# Tuning a nanobody against a Streptomyces XRE family regulator

The target is an XRE family transcriptional regulator of biofilm formation from Streptomyces, possibly just one domain of the protein. The site is a mostly helical surface, with short connecting loops, that mixes hydrophobic and charged side chains.

Target sequence: MKTNGLLIRRKRVELGHGVNRFAALAGISGPALSRIETGKRQPRPETLKKITDALGCQIADVMPEEAA

Starting nanobody (VHH): QVQLVESGGGLVQAGGSLRLSCAASGSTSRIAIMGWYRQAPGKERELVAAIAVRSGNTYYADSVKGRFTISRDNAKNTVYLQMNSLKPEDTAVYYCAATTVSRKGPYWGQGTQVTVSS

Here is the predicted structure of the unmutated complex.
Amino acid sequence: MKTNGLLIRRKRVELGHGVNRFAALAGISGPALSRIETGKRQPRPETLKKITDALGCQIADVMPEEAA
Amino acid sequence: QVQLVESGGGLVQAGGSLRLSCAASGSTSRIAIMGWYRQAPGKERELVAAIAVRSGNTYYADSVKGRFTISRDNAKNTVYLQMNSLKPEDTAVYYCAATTVSRKGPYWGQGTQVTVSS
């Protein structure tokens, strides 16, 4: 199961923050966030928590549902 | 329902310091990011500094890096903006803002005037 980078981007844009500003607030690099949002990198669990804490959402909100 | 109350603005000479405070009340557990914006006459409101509530990570506009420090008192849901080495171009109304998971935000304070004379 993989994070949905486009959902992360959508939520970040909804908050009104650019990539570099949001990455700083999440505690990760701008390049790392960009690669995660475009699907070129899967975040480790620690990185994903940093992103969702800064978004103010739950990890489930940026994961595809595991449909039966 | 978040209420934000700013304080600490005023008149100061260039090179001086001020500390702004923003007390948050209401449904504060949902706040993800708090920050300070400013708006000078004839200009758009711009972000000055922000802090992620859960982690304490910060962001600063290039124009204030090294001079301004945002901090948070975890126990009181209060953020501060310590403004050092103030310049006349820092003159603006400073607004506290809080971003929540709610689609209703962000929430804004009333604004506090900071005037820096040369």

Numbering is sequential along each chain. All structures and changes in binding here come from computation, with nothing measured.

At the start, the nanobody's I33, A50, A52, N57 and Y59 surround the target's L25, while its L47 and Y59 lie against target R21. Binder R54 forms a salt bridge with target D53, and binder V101 rests on target G56. Each trial modifies the working design, meaning the best so far, and is compared with it.

## CDR2 beside the target's L25

In trial 1, A52T underperforms in silico. The alanine in CDR2 sits against target L25, whereas the threonine variant has no reliable modelled pose. A branched, partly polar side chain may be awkward here, but there are no new contacts to test that idea against.

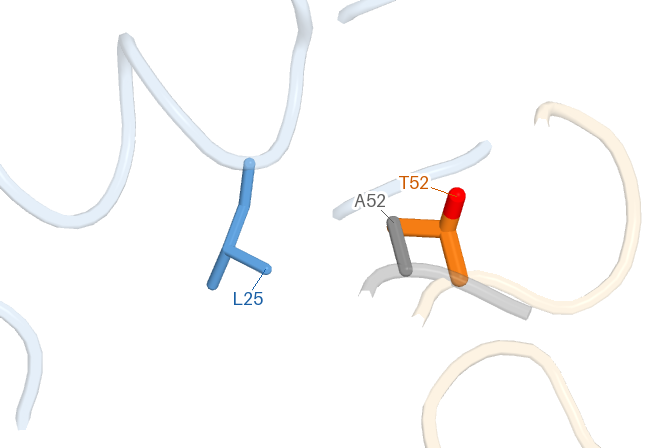
A52T near target L25, with the old side chain in gray, the new one in orange and target residues in blue. Each close-up shows one of several predicted models, with close polar atoms joined by dashes; the description keeps to bonds found in a majority of the models.

Trial 2, N57F, is predicted to be neutral. The CDR2 asparagine both touches target L25 and hydrogen-bonds to its backbone. Phenylalanine cannot make that bond but spreads across L25, A26 and G27, so the wider contact plausibly offsets the loss. The working design keeps N57.

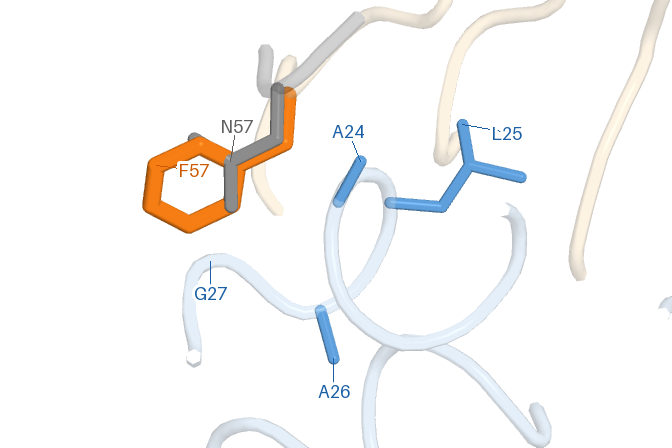
N57F with target A24, L25, A26 and G27.

With T100I in trial 3, predicted affinity rises. This CDR3 position only grazes target L15 with either side chain, but the nearby binder V101 now packs against L15. The benefit may be indirect, with isoleucine helping the loop present its neighbor to the leucine. I100 joins the working design.

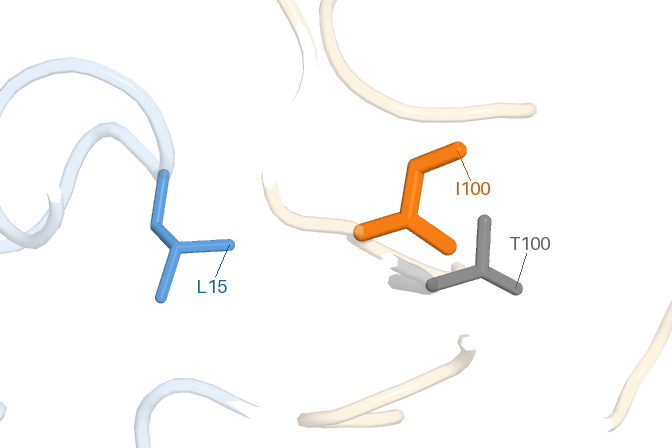
T100I beside target L15.

Trial 4 applies A52T to this new background, and the variant is predicted to bind much more weakly. Threonine still touches target L25, but elsewhere binder A50 leaves L25, the R54 salt bridge to target D53 breaks, and V101 comes off target L15. Making room for it seems to shift the wider interface.

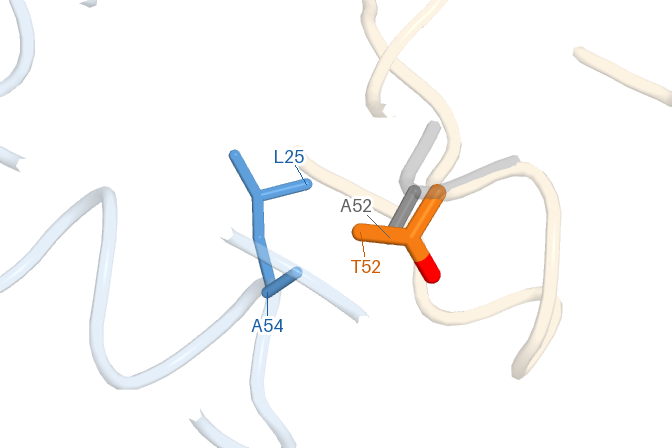
A52T with target L25 and A54.

A52W, in trial 5, is predicted to be severely damaging. The alanine's contact with target L25 gives way to a complex that cannot be modelled with confidence. The likely reading is that an indole ring is too large for a place filled by a methyl group. A52 stays.

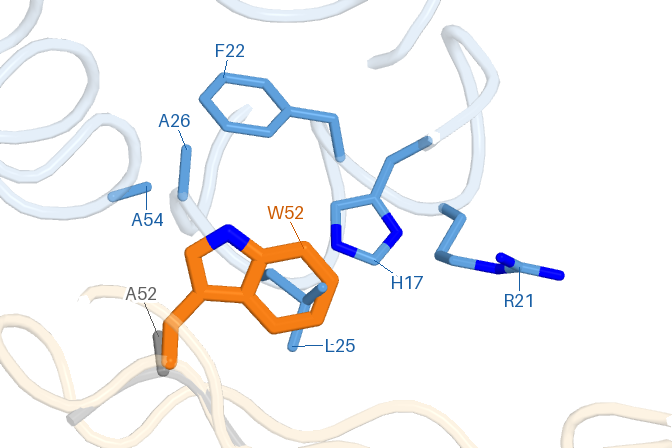
A52W, with the variant laid onto the earlier design's pose, among target H17, R21, F22, L25, A26 and A54.

## CDR3 along the target's E14, L15 and H17

The T99D variant of trial 6 outperforms the working design in silico. Threonine at this CDR3 position merely brushes target L15 and H17, while aspartate hydrogen-bonds to H17. A carboxylate is a natural acceptor for a histidine NH, which probably explains part of the gain. Binder R54 also picks up a hydrogen bond to the backbone of target C57. D99 is carried forward.

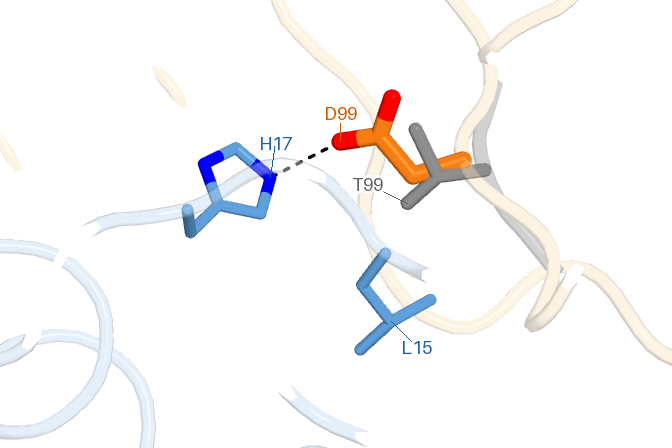
T99D with target L15 and H17.

Trial 7, R103W, is predicted to be deleterious. The CDR3 arginine lies against target E14, though close to the like charge of target R10. Tryptophan removes that repulsion and keeps the E14 contact, but offers the glutamate no opposite charge. Binder I33 also loses target H17 and F22, and R54 stops packing on target G56. These costs appear to outweigh any relief, and R103 remains.

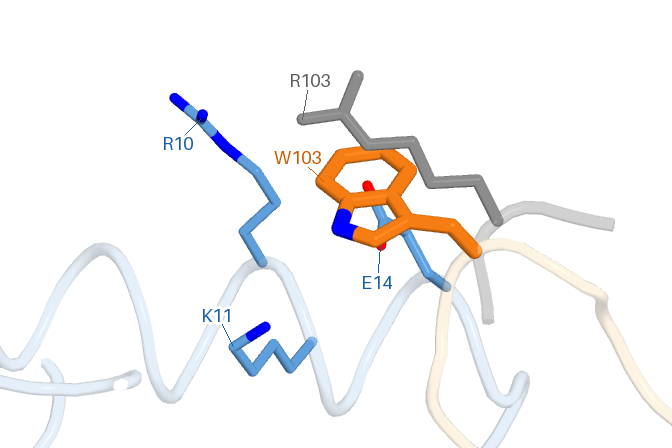
R103W, with the old binder laid onto the new pose, near target R10, K11 and E14.

## CDR2 over the target's R21 and L25

Predicted affinity falls sharply in trial 8, which combines Y59R/I100V. In the working design, the CDR2 tyrosine covers target R21 and L25, and I100 lightly touches target E14 and L15. The variant has no dependable pose, and this trial alone cannot divide the blame between the substitutions.

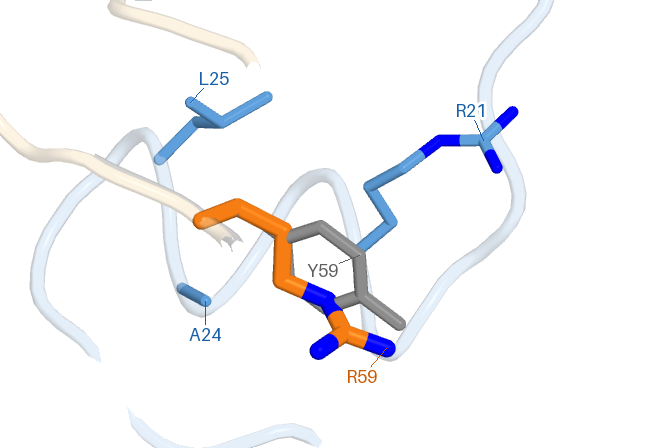
Y59R, with the variant laid onto the earlier design's pose, beside target R21, A24 and L25.

In trial 9, A52T is predicted to be tolerated, with about the same affinity as the working design. Threonine keeps the contact with target L25 and reaches target A54, while binder I33 slips off target H17 and F22. The same substitution scored poorly before D99 was present, so its cost seems to depend on the background. With no gain, alanine is retained.

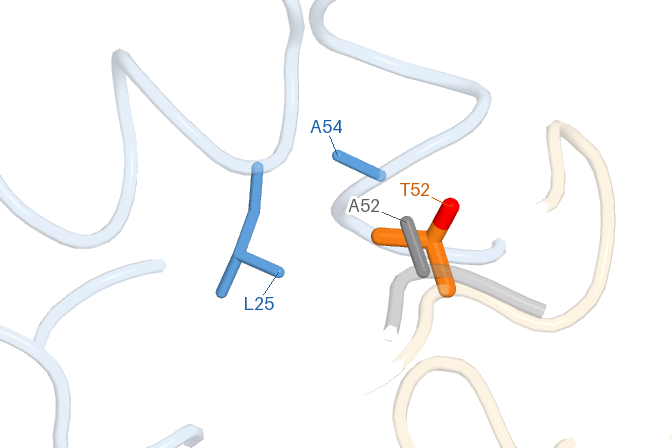
A52T with target L25 and A54.

Y59R by itself, in trial 10, underperforms badly in silico. Once more no credible pose replaces the tyrosine's packing on target R21 and L25, so this substitution is enough to account for the result of trial 8. An aromatic ring can lie against both an arginine and a leucine, whereas the new arginine would presumably bring positive charge up to R21. Y59 stays.

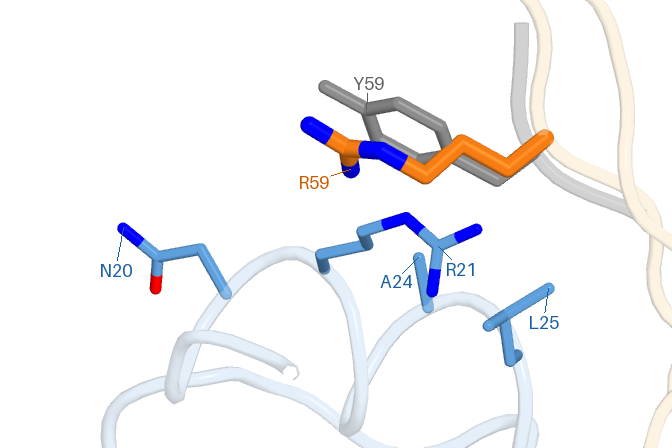
Y59R with target N20, R21, A24 and L25.

Trial 11 introduces N57I, which is predicted to be highly deleterious. Isoleucine cannot supply the asparagine's hydrogen bond to the target L25 backbone, and the model finds no settled pose. Phenylalanine gave up that bond without a penalty, although in an earlier background, so shape may matter too. A flat ring might lie along this surface where a β-branched chain cannot.

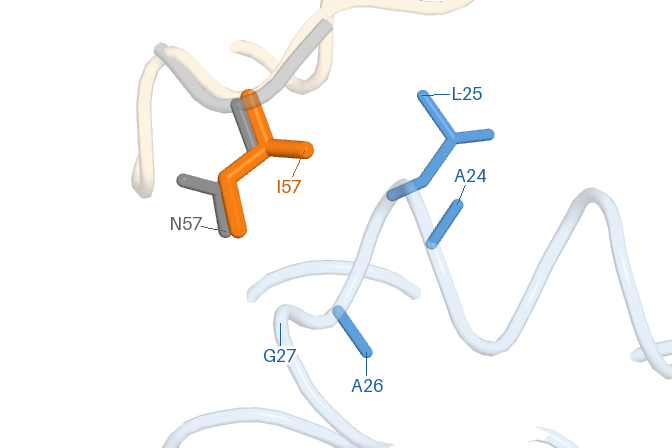
N57I with target A24, L25, A26 and G27.

## The target's H17 and the stretch from D53 to C57

The T28I/D99E pair in trial 12 is predicted to be advantageous. Position 28, in CDR1, has no persistent target contact before or after. Glutamate at 99 keeps the hydrogen bond to target H17 and, being a methylene longer, also packs against it, while binder I33 gives up its own H17 contact. The contacts point toward E99, but neither substitution is tested alone, so the credit belongs to the pair. Both enter the working design.

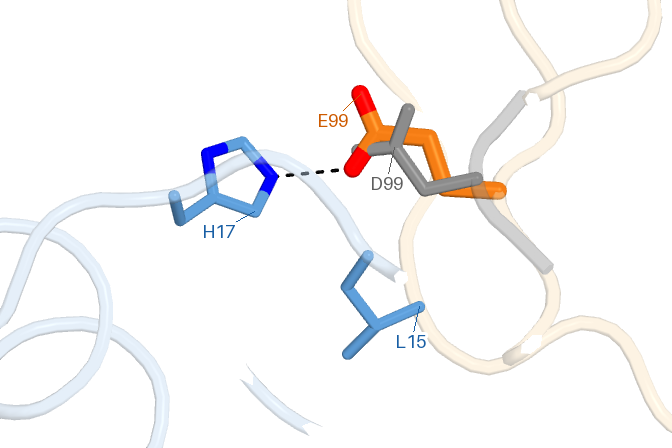
D99E with target L15 and H17.

Trial 13's A52N variant is predicted to bind more weakly. Asparagine trades the alanine's packing on target L25 for a hydrogen bond to its backbone. Meanwhile binder A32 moves from target L55 to A54, and R54 loses its hydrogen bonds to the backbone of target G56 and C57. The new bond apparently does not pay for that rearrangement, so A52 is kept.

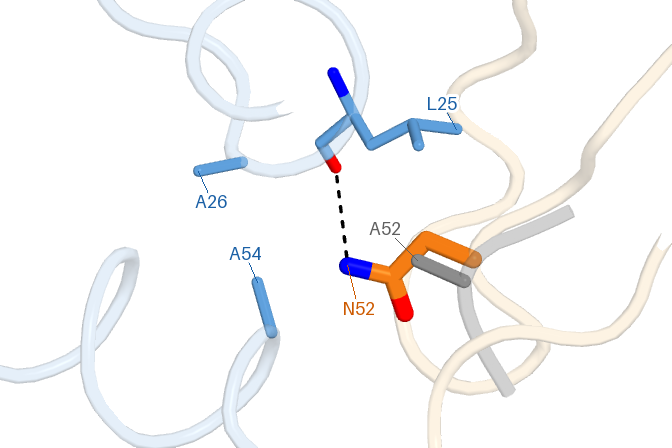
A52N with target L25, A26 and A54.

For V101S/K104S, in trial 14, predicted affinity drops. By now the CDR3 valine nestles among target K11, E14, L15 and L55. Serine replaces that packing with hydrogen bonds to the L55 backbone, and position 104 makes no lasting contact either way. Binder A32 also leaves L55, and R54 lets go of target G56. Lost nonpolar packing at 101 is a reasonable suspect, though K104S cannot be excluded. Neither is adopted.

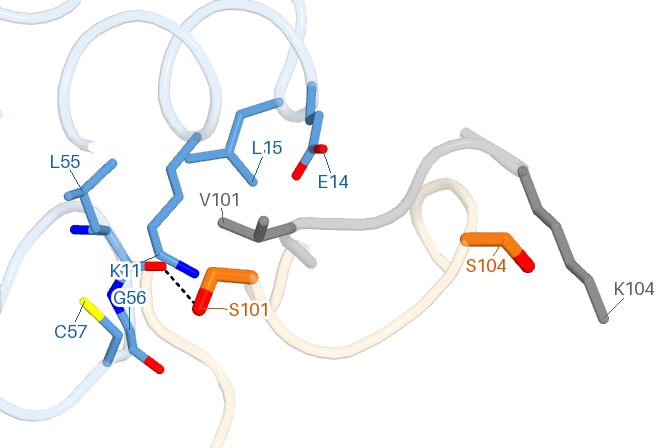
V101S and K104S, with target K11, E14, L15, L55, G56 and C57.

R54K underperforms in silico in trial 15. The CDR2 arginine packs on target D53 and G56, forms a salt bridge with D53, and hydrogen-bonds to the G56 and C57 backbone. Lysine preserves only the D53 interactions, and the contacts of binder A32 with target L55 and V101 with target E14 also go. Charge alone seems insufficient, probably because the broad guanidinium group can serve several acceptors at once. R54 remains.

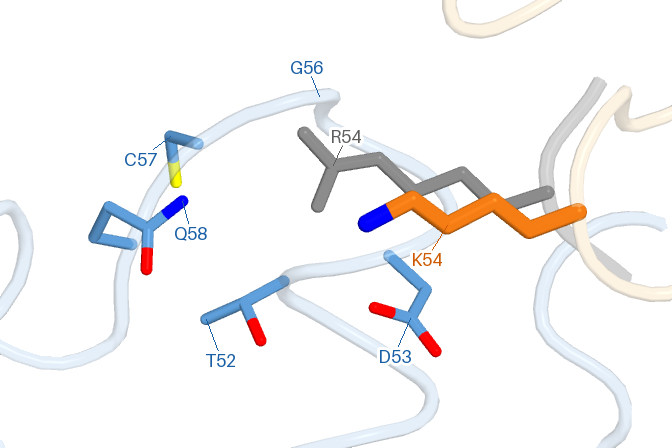
R54K with target T52, D53, G56, C57 and Q58.

## CDR2 and CDR3 across the site

Trial 16, N57L/V101D, is predicted to be very damaging. Leucine removes the side chain that hydrogen-bonds to the target L25 backbone, and aspartate puts a negative charge where valine packs among target K11, E14, L15 and L55. No trustworthy pose emerges. A carboxylate beside leucines and a glutamate is likely to be costly, but either substitution could be responsible, and both are discarded.

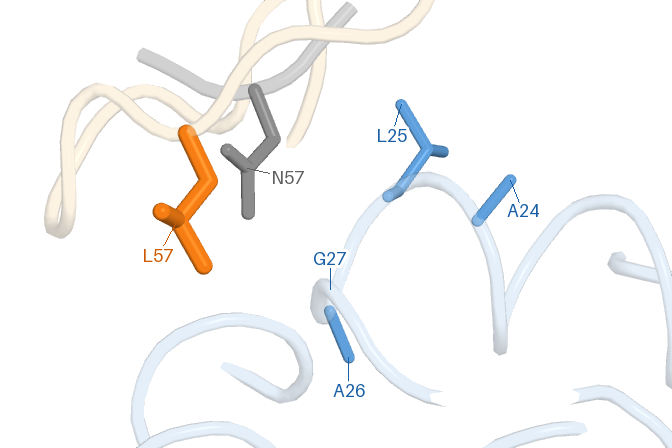
N57L with target A24, L25, A26 and G27.

With I51L/R54F in trial 17, binding is predicted to be far weaker. Position 51 in CDR2 just skims target L25 with either residue. Phenylalanine at 54 still leans on target D53, but loses the salt bridge, the G56 packing and the backbone hydrogen bonds. As with lysine, binder A32 leaves target L55 and V101 leaves target E14. A larger loss than with R54K fits the removal of the charge as well, although I51L may contribute. The working design is unchanged.

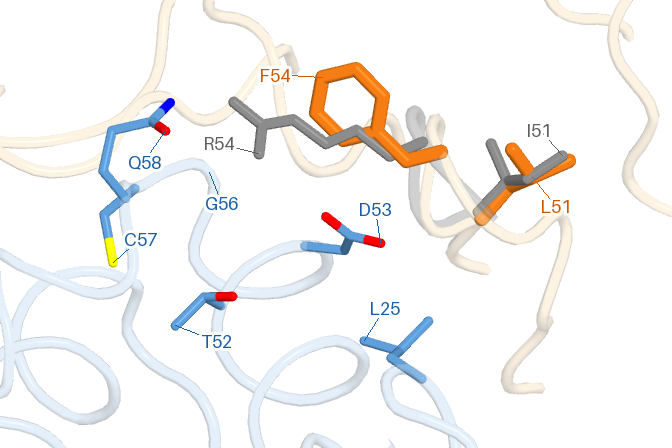
R54F and I51L, with target L25, T52, D53, G56, C57 and Q58.

I100P, in trial 18, is predicted to be strongly deleterious. Isoleucine makes only glancing contact with target E14 and L15, and proline still grazes L15. The larger changes lie elsewhere, as binder V101 leaves target K11 and gains G56, while R54 loses its packing and hydrogen bond at G56. Proline restricts the backbone and lacks an amide hydrogen, so it may reshape CDR3 and disturb both residues. I100 stays.

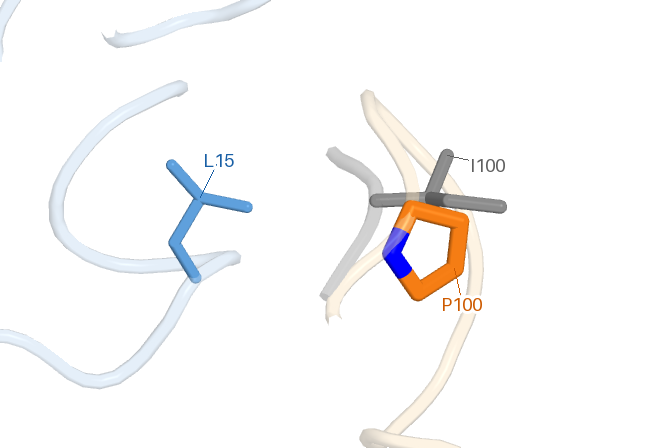
I100P beside target L15.

## What the target wants from a binder

The best design overall comes from trial 12. It carries T28I/T99E/T100I relative to the start and is predicted to bind much more tightly, with a confidently modelled interface.

Final sequence: QVQLVESGGGLVQAGGSLRLSCAASGSISRIAIMGWYRQAPGKERELVAAIAVRSGNTYYADSVKGRFTISRDNAKNTVYLQMNSLKPEDTAVYYCAAEIVSRKGPYWGQGTQVTVSS

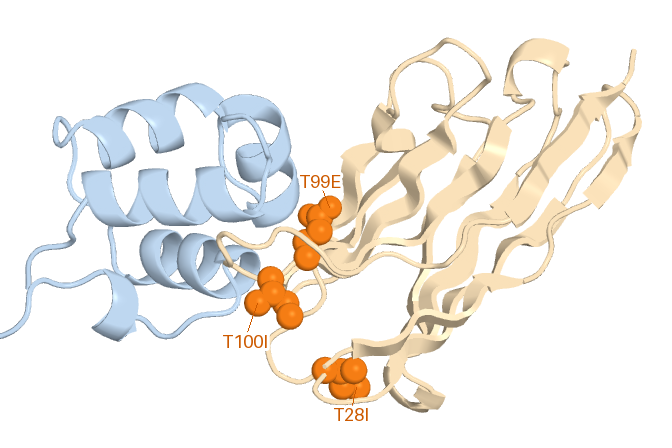
The whole final complex, with the target in pale blue, the binder in pale orange and the side chains that differ from the start as orange spheres.

The predictions favor a close-fitting enclosure for the target's L25, built from binder I33, A50, A52, N57 and Y59, with I33 also reaching target F22 and framework L47 joining Y59 against target R21. Position 52 does best small, since threonine at most matches alanine. Position 57 suits asparagine, with phenylalanine tolerated in the starting background, and position 59 favors tyrosine over a positive charge.

At the target's D53, G56 and C57, the models prefer arginine at binder position 54, which supplies both charge and hydrogen bonds to the backbone. Binder A32 rests on the neighboring target L55.

In CDR3, they favor an acidic residue at 99 for target H17, isoleucine at 100 for what looks like support of the loop, and arginine at 103, which forms a salt bridge with target E14 in the final model. Valine at 101 fits among target K11, E14, L15 and L55, though its polar replacements were tested only alongside other substitutions.

On these predictions, the things to avoid are bulk or an amide at 52, isoleucine at 57, arginine at 59, proline at 100, tryptophan at 103, and any trade that gains a local hydrogen bond while loosening R54's hold on the target backbone.